The starting design was a 115-residue nanobody modelled against an ADP-ribosyltransferase from Leptotrichia.

Target: MTKNEIAKNINKTVKGIGRTIALDYKAEFKVGQILTAEKAESWTNGGEFIVETTRKYEYFLNCINEVDVHEVNYDLLSEAETEEDEKYAEEYYEVLGTDEDSYYEKEVLVPAGTKFEIISVADDSAFEEVGYCEITVKRI

Starting nanobody: QLQLVESGGGLVQAGGSMRLSCAASRNIDGLLNGWHRQAPGKQRELVAKIKRTGTYEADSVKGRFTISRDNTKNTVYLQMNSLKVEDTAVYYCAAFDMWGGQSYWGQGTQVTVSS

A model of the two together, with the target as the first chain:
Amino acid sequence: MTKNEIAKNINKTVKGIGRTIALDYKAEFKVGQILTAEKAESWTNGGEFIVETTRKYEYFLNCINEVDVHEVNYDLLSEAETEEDEKYAEEYYEVLGTDEDSYYEKEVLVPAGTKFEIISVADDSAFEEVGYCEITVKRI
Amino acid sequence: QLQLVESGGGLVQAGGSMRLSCAASRNIDGLLNGWHRQAPGKQRELVAKIKRTGTYEADSVKGRFTISRDNTKNTVYLQMNSLKVEDTAVYYCAAFDMWGGQSYWGQGTQVTVSS
């Protein structure tokens, strides 16, 4: 299975999903810009991803409206009843790069082709003031 | 509501070391924590930040200052080595909840580096 295939299995509608992007250089995010998920993208529903290191320029994308997502299931192994269930769970977690102990990440998958419009970009001073730049987006 | 209390500031000679502590009133896991400083007549600047996934120290202090966090004690530290007169400032502990847009600040602790 692939991450793109898993993301097509919509199982929840969530308002307020977020995504962190960390870079060694400043990105050029502008109001009105359309961001398209070219592949399934990992966002979170109120959690924090452990896999990304802290860097000089951190951006927090916050989606203000509802998005149809695949909410990651952190209970697949504990709920498994057959050997086939266990194999599915192991492949699912391997493909997503996660495990049952990562439930605090609250990962959600946004399917490929999902589009977001940037509606606000925090001022550049935010990197010095609060350590990250918030980008507010709307799913279109 | 999160309360932050700094300690460990004071007077130190140039070339010396000092460790600041920031005690939080509750669990700070999942927050972005930082140390900021403000010298007289200057804007407040980020010195260092830490979250679960790693740390960053500003270029002006890199190699001399180290931020760390003990989540079991709800405490953030700033180890300051090879101190310079230019490091004289009020140092603020901060915590940022990206999800709520909430900022929490301590009252600050004075660090004075004398030659």

All structures and outcomes here were computed, not measured. Numbering is sequential along each chain.

In the binder's CDR3 loop, Phe96, Met98 and Trp99 covered a largely nonpolar patch of the target. In CDR2, Lys49 and Lys51 formed salt bridges with target Glu58. The framework joined in, with His36 and Leu46 hydrogen-bonding to the target helix around Glu128, and Asp59 pairing with target Lys56.

The first trial, Met98→Phe, replaced a side chain resting against target Phe60 and Tyr132. The model estimated that this diminished binding relative to the start, which remained the baseline. No reliable pose emerged, but a rigid ring may fit less easily than flexible methionine.

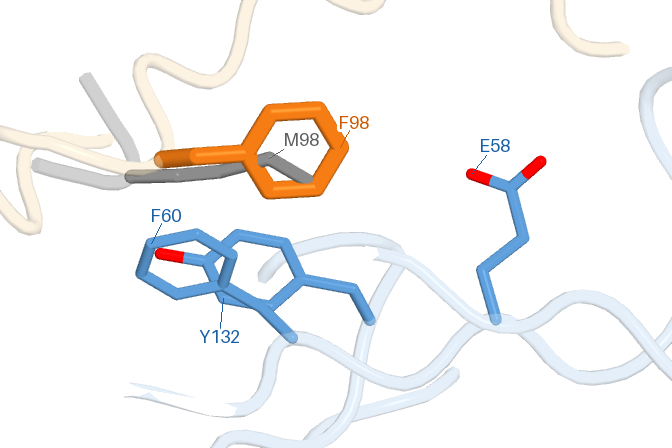
Met98→Phe, with the old side chain gray, the new one orange, and target Glu58, Phe60 and Tyr132 blue. Throughout, dashed lines are the polar contacts of just the one model drawn; the text goes by what most predictions agree on, which may be fewer bonds.

Arg52→Glu + Met98→Phe repeated that change and reversed a charge beside target Tyr104. With this pair, predicted affinity fell sharply, and the pose was uncertain. The larger drop suggested an added cost from glutamate, perhaps repulsion by nearby target acids.

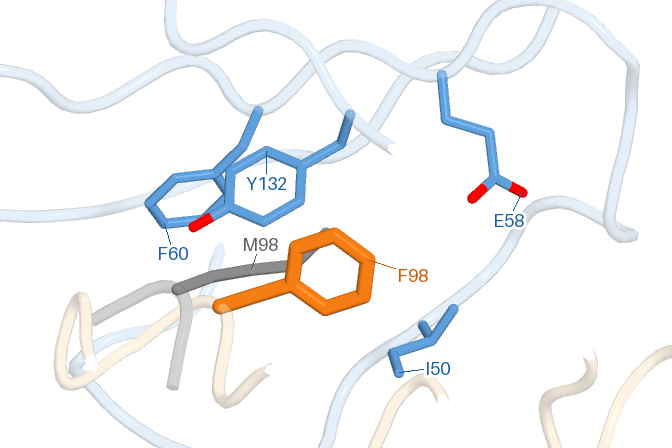
Met98→Phe in the second trial, with target Ile50, Glu58, Phe60 and Tyr132.

Next came Leu32→Ile + Trp99→Ser. Leu32 had touched target Gly131 and Tyr132, while Trp99 covered target Ile17, Gly18, Thr44, Gly46 and Phe60 and hydrogen-bonded to the Gly47 backbone. The computed interface was far worse than the baseline's. The variant could not be placed reliably, though losing the broad indole ring was a plausible cause.

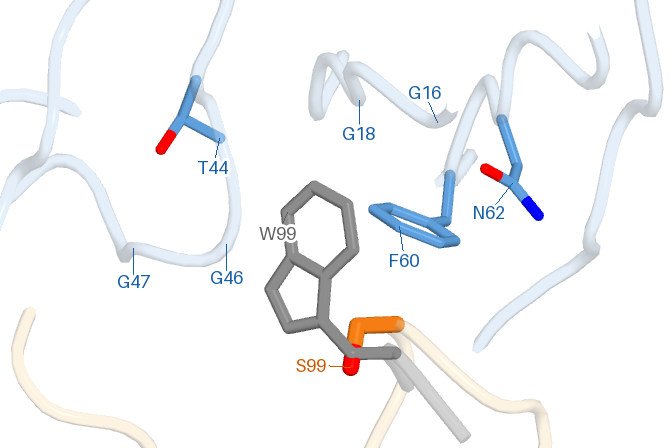
Trp99→Ser overlaid on the earlier pose, with target Gly18, Thr44, Gly47 and Phe60.

Lys49→Ile + Arg52→Trp removed two positive charges. Lys49 had bonded to target Glu58 and the backbones of Arg55 and Gly131, and Arg52 leaned on target Tyr104. What this did, in the prediction, was greatly reduce binding. The geometry was unresolved, but isoleucine's side chain cannot make lysine's polar bonds.

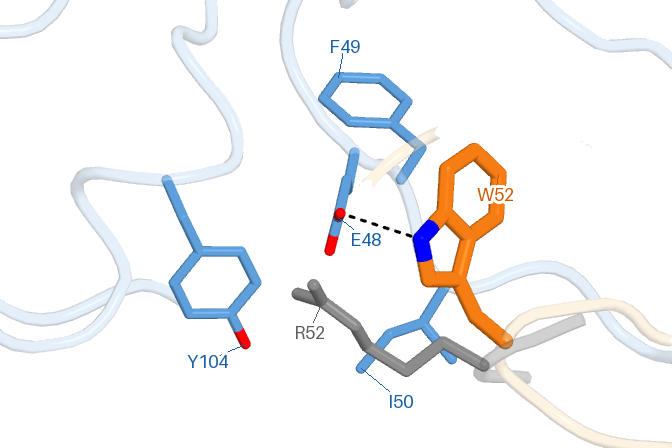
Arg52→Trp with target Glu48, Phe49, Ile50 and Tyr104.

Lys51→Gly + Gly54→Tyr + Thr55→Gln replaced one partner of target Glu58 and two residues that grazed target Thr54. Should the binder carry all three, its affinity was expected to fall steeply. Without a dependable pose, neither the missing salt bridge nor crowding by tyrosine could be singled out.

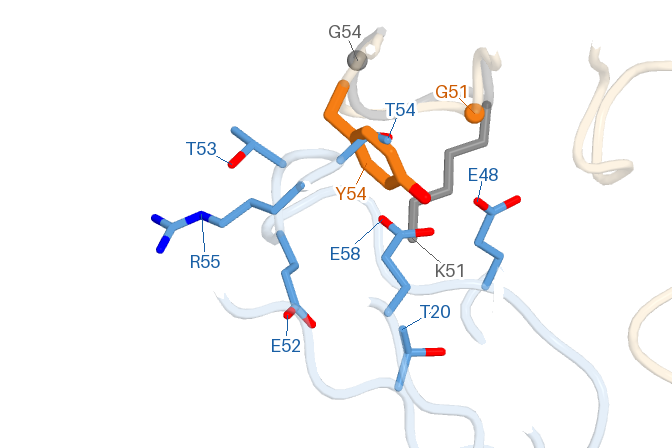
Gly54→Tyr and Lys51→Gly overlaid on the earlier pose, with target Glu52, Thr54 and Glu58.

Lys51→Arg + Phe96→Asn altered the same partner of target Glu58, along with the ring on target Val130. Predicted affinity was higher, and this variant became the baseline. Arg51 kept the salt bridge, while Asn96 stayed against Val130 and added a hydrogen bond to its backbone. Either change may have outweighed the losses elsewhere, which included binder His36's bond to target Glu129.

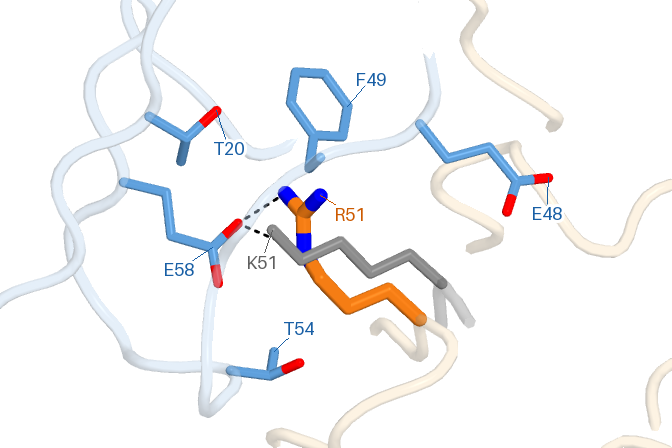
Lys51→Arg with target Thr20, Phe49, Thr54 and Glu58.

Leu32→Phe + Tyr56→Phe + Met98→Ile reshaped three packing residues. Leu32 lay on target Gly131 and Tyr132, Tyr56 along target Thr54 to Lys56, and Met98 among target Phe49, Phe60 and Tyr132. The model estimated much weaker binding and offered no trustworthy pose. Shape may have mattered more than hydrophobicity alone.

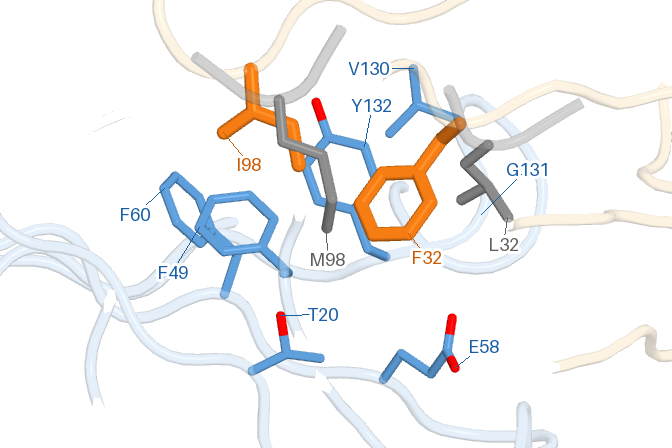
Leu32→Phe and Met98→Ile with target Phe49, Phe60, Gly131 and Tyr132.

Asp29→Arg + Asn96→Trp + Trp99→Leu changed an acid near target Glu48, the partner of target Val130, and the ring bonded to target Gly47. Through these changes, modelled affinity dropped sharply. Arg29 reached target Tyr104 and Trp96 kept the Val130 bond, but Leu99 lost target Ile17, Gly18 and the Gly47 hydrogen bond. That smaller footprint probably contributed.

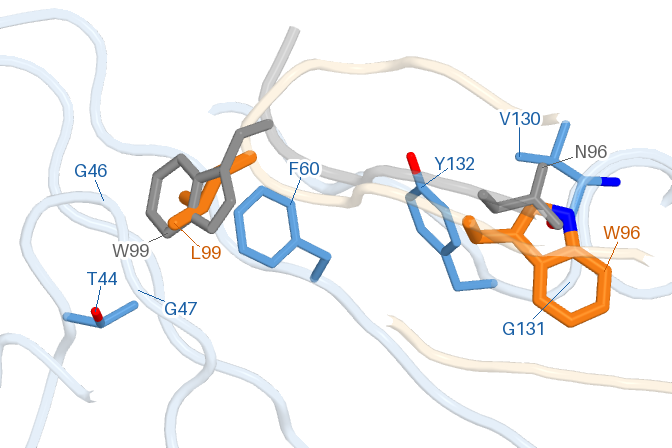
Trp99→Leu and Asn96→Trp with target Thr44, Gly47, Phe60 and Val130.

Asp29→Arg + Thr53→Gly + Asn96→Phe revisited two of those sites and removed a threonine bonded to the backbone of target Val51. The predicted interface was better, and all three changes entered the baseline. Arg29 formed a salt bridge with target Glu48, plausibly turning repulsion into attraction. Gly53 made only light contact, and Phe96 returned to target Val130. Elsewhere, binder Arg51 gained a hydrogen bond to target Thr20, and His36 recovered its bond to target Glu129.

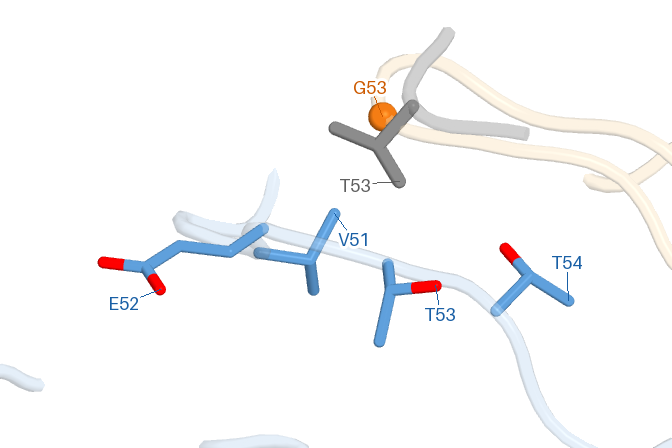
Binder Thr53→Gly with target Val51, Glu52, Thr53 and Thr54.

Arg29→Trp + Ser103→Ala replaced the new partner of target Glu48 and a serine brushing target Val130. Basically, this cut predicted binding severely. Trp29 only skimmed Glu48 and Ala103 made no lasting contact, which pointed to the lost salt bridge as a likely cause.

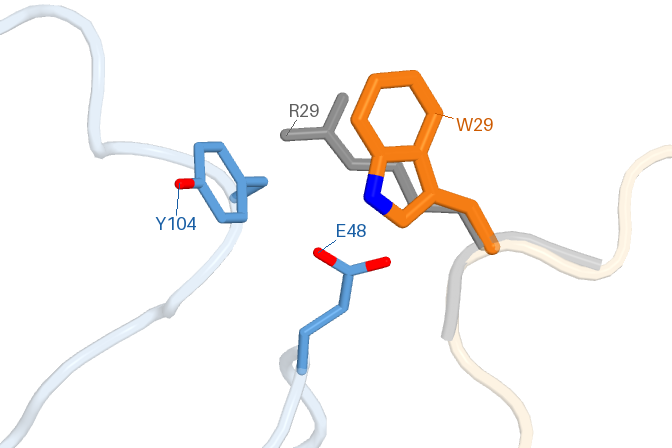
Arg29→Trp with target Glu48 and Tyr104.

Met98→Glu + Trp99→Phe changed two residues lying against target Phe49 and Phe60. A binder carrying both was expected to lose much of its affinity. Both new side chains lost Phe49, and Phe99 lacked the hydrogen bond to target Gly47. Placing a charge among aromatic rings probably added a cost.

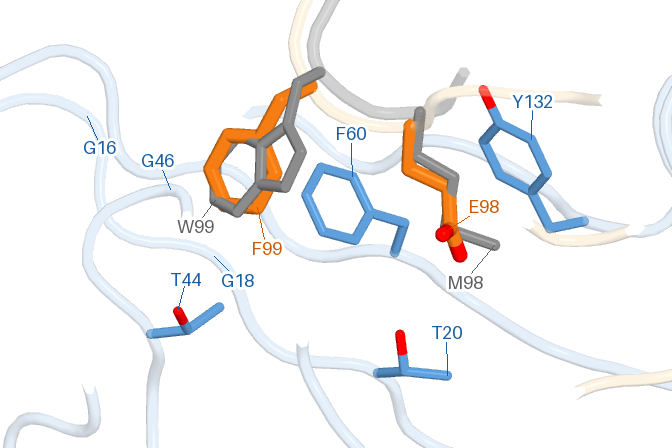
Trp99→Phe and Met98→Glu with target Gly18, Thr44, Phe60 and Tyr132.

Gly101→Ala added a methyl group to a residue that scarcely met target Tyr132. Against the baseline, computed affinity was far lower. The contacts were unchanged and did not explain this, although the loop may need a backbone shape that glycine allows.

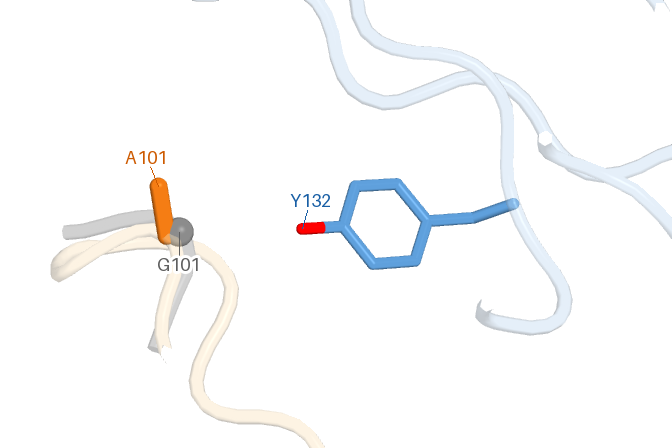
Gly101→Ala with target Tyr132.

In the trial of Arg52→Gly + Met98→Pro, the arginine had been bridging target Glu48 and Glu105, and the methionine touching target Phe49, Phe60 and Tyr132. The model estimated a large loss of binding. Gly52 made neither bridge, Pro98 lost target Phe49, and binder Lys49 lost its salt bridge to target Glu58. Proline may also have strained CDR3.

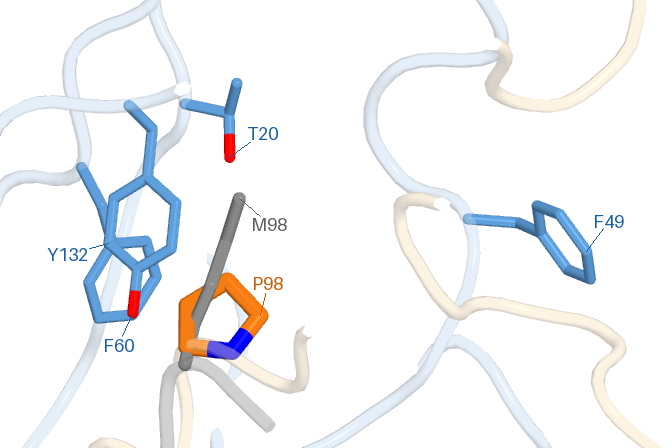
Met98→Pro with target Thr20, Phe49, Phe60 and Tyr132.

Gly30→Asn + Gly53→Thr + Met98→Arg changed the same methionine and two glycines, one grazing target Glu48 and the other target Val51 to Thr54. With these changes, predicted affinity plunged. No convincing pose resulted, but the aromatic patch seemed a poor home for another charged side chain.

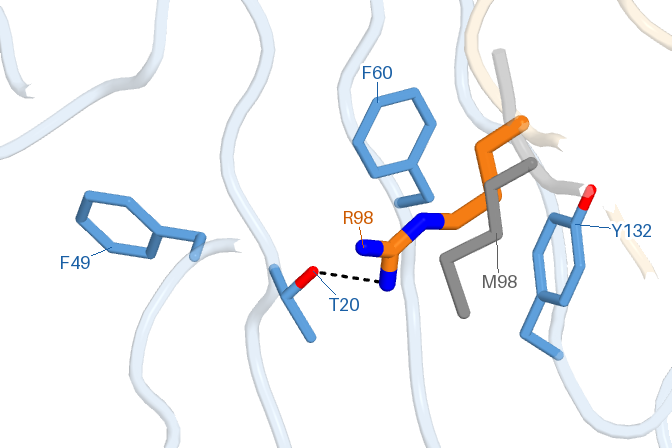
Met98→Arg with target Thr20, Phe49, Phe60 and Tyr132.

Arg52→Lys kept the positive charge that had paired with target Glu48 and Glu105. The computed interface was about equal to that of the baseline, which was retained. Lys52 instead touched target Ile50 and hydrogen-bonded to target Tyr104, so the exchanged contacts were apparently of similar value.

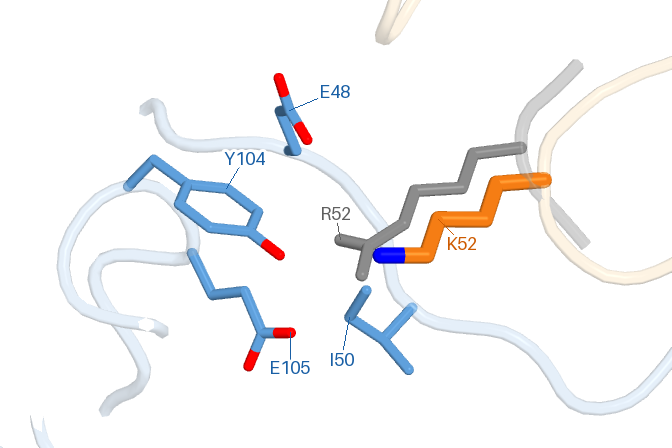
Arg52→Lys with target Glu48, Ile50, Tyr104 and Glu105.

Arg52→Gly, now alone, removed the side chain bridging those two target acids. What it did was boost predicted binding, making it the new baseline. Gly52 hardly touched the target, but other binder residues rearranged. Leu32 reached target Thr54, Lys49 traded its salt bridge with target Glu58 for a hydrogen bond to Thr54, and Arg51 shifted its packing from target Thr20 and Val51 to Phe49. Glycine may have let CDR2 settle better. The result also implicated Pro98 in the earlier paired loss.

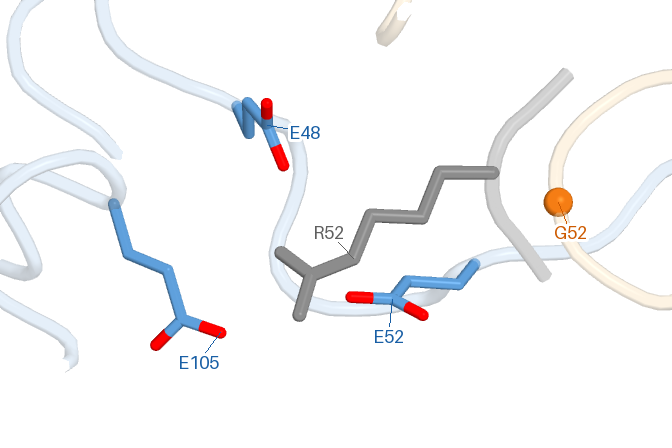
Arg52→Gly with target Glu48, Glu52 and Glu105.

Lys49→Gln replaced a residue hydrogen-bonded to target Thr54 and the backbones of Arg55, Lys56 and Gly131. Should the binder carry glutamine there, its affinity was predicted to fall a long way. The pose was unreliable, but a shorter, neutral side chain probably could not sustain that network.

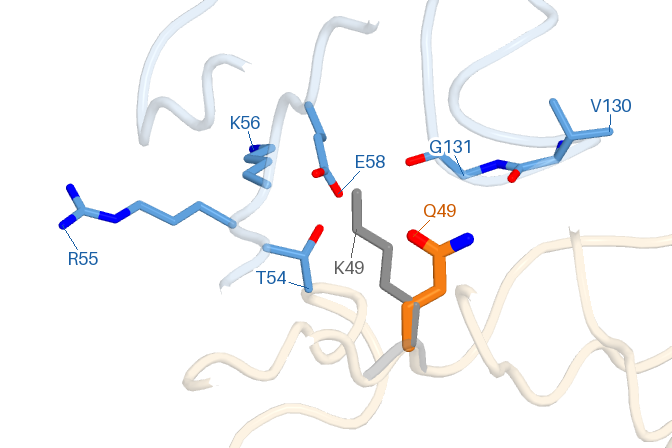
Lys49→Gln overlaid on the earlier pose, with target Thr54, Arg55, Lys56 and Gly131.

Gly54→Arg + Tyr56→Ala + Ser103→Arg enlarged residues that brushed target Glu52 to Thr54 and Val130, and removed a ring lying on target Arg55 and Lys56. Modelled affinity was much lower than the baseline's. Arg54 bonded to the backbone of target Glu52 and Arg103 leaned on target Val130, but Ala56 kept little contact. Binder Lys49 and Arg51 also lost hydrogen bonds to target Thr54 and Thr20, respectively. The new contacts apparently could not repay those losses.

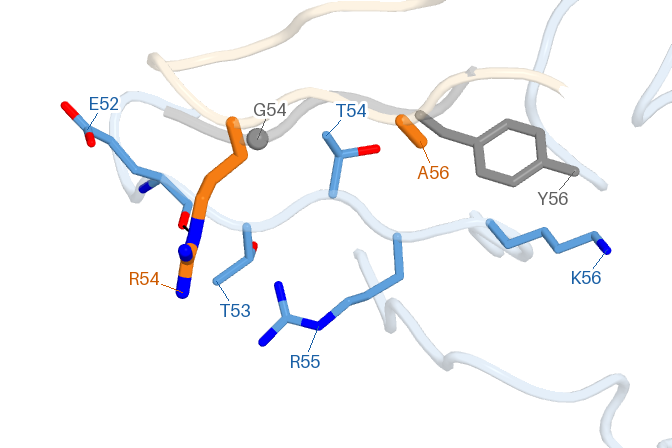
Gly54→Arg and Tyr56→Ala with target Glu52, Thr53, Thr54, Arg55 and Lys56.

The best design overall carried Asp29→Arg + Lys51→Arg + Arg52→Gly + Thr53→Gly. It had a confidently modelled interface and was predicted to bind far better than the start.

Final nanobody: QLQLVESGGGLVQAGGSMRLSCAASRNIRGLLNGWHRQAPGKQRELVAKIRGGGTYEADSVKGRFTISRDNTKNTVYLQMNSLKVEDTAVYYCAAFDMWGGQSYWGQGTQVTVSS

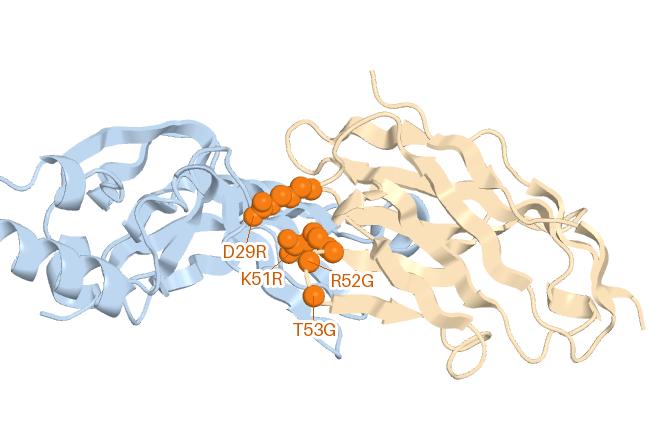
The final complex, with the target pale blue, the binder pale orange, and side chains that differ from the start as orange spheres.

Against this target, the predictions favored a closely fitted hydrophobic CDR3: flexible Met98 among target Phe49, Phe60 and Tyr132, and Trp99 supplying both a broad ring and a hydrogen bond to target Gly47. Around that core they favored positive side chains, with Arg29 at target Glu48, Arg51 at target Glu58, and Lys49 bonding to the target backbone. Binder Leu32, Tyr56 and Phe96 added packing, while the framework held target Glu128, Glu129 and Lys56.

Glycine was preferred at binder positions 52 and 101, and possibly 53, despite making little contact. The predictions argued against shrinking Trp99, neutralizing Lys49, or putting a rigid or charged residue at position 98, though much of that evidence came from combined changes.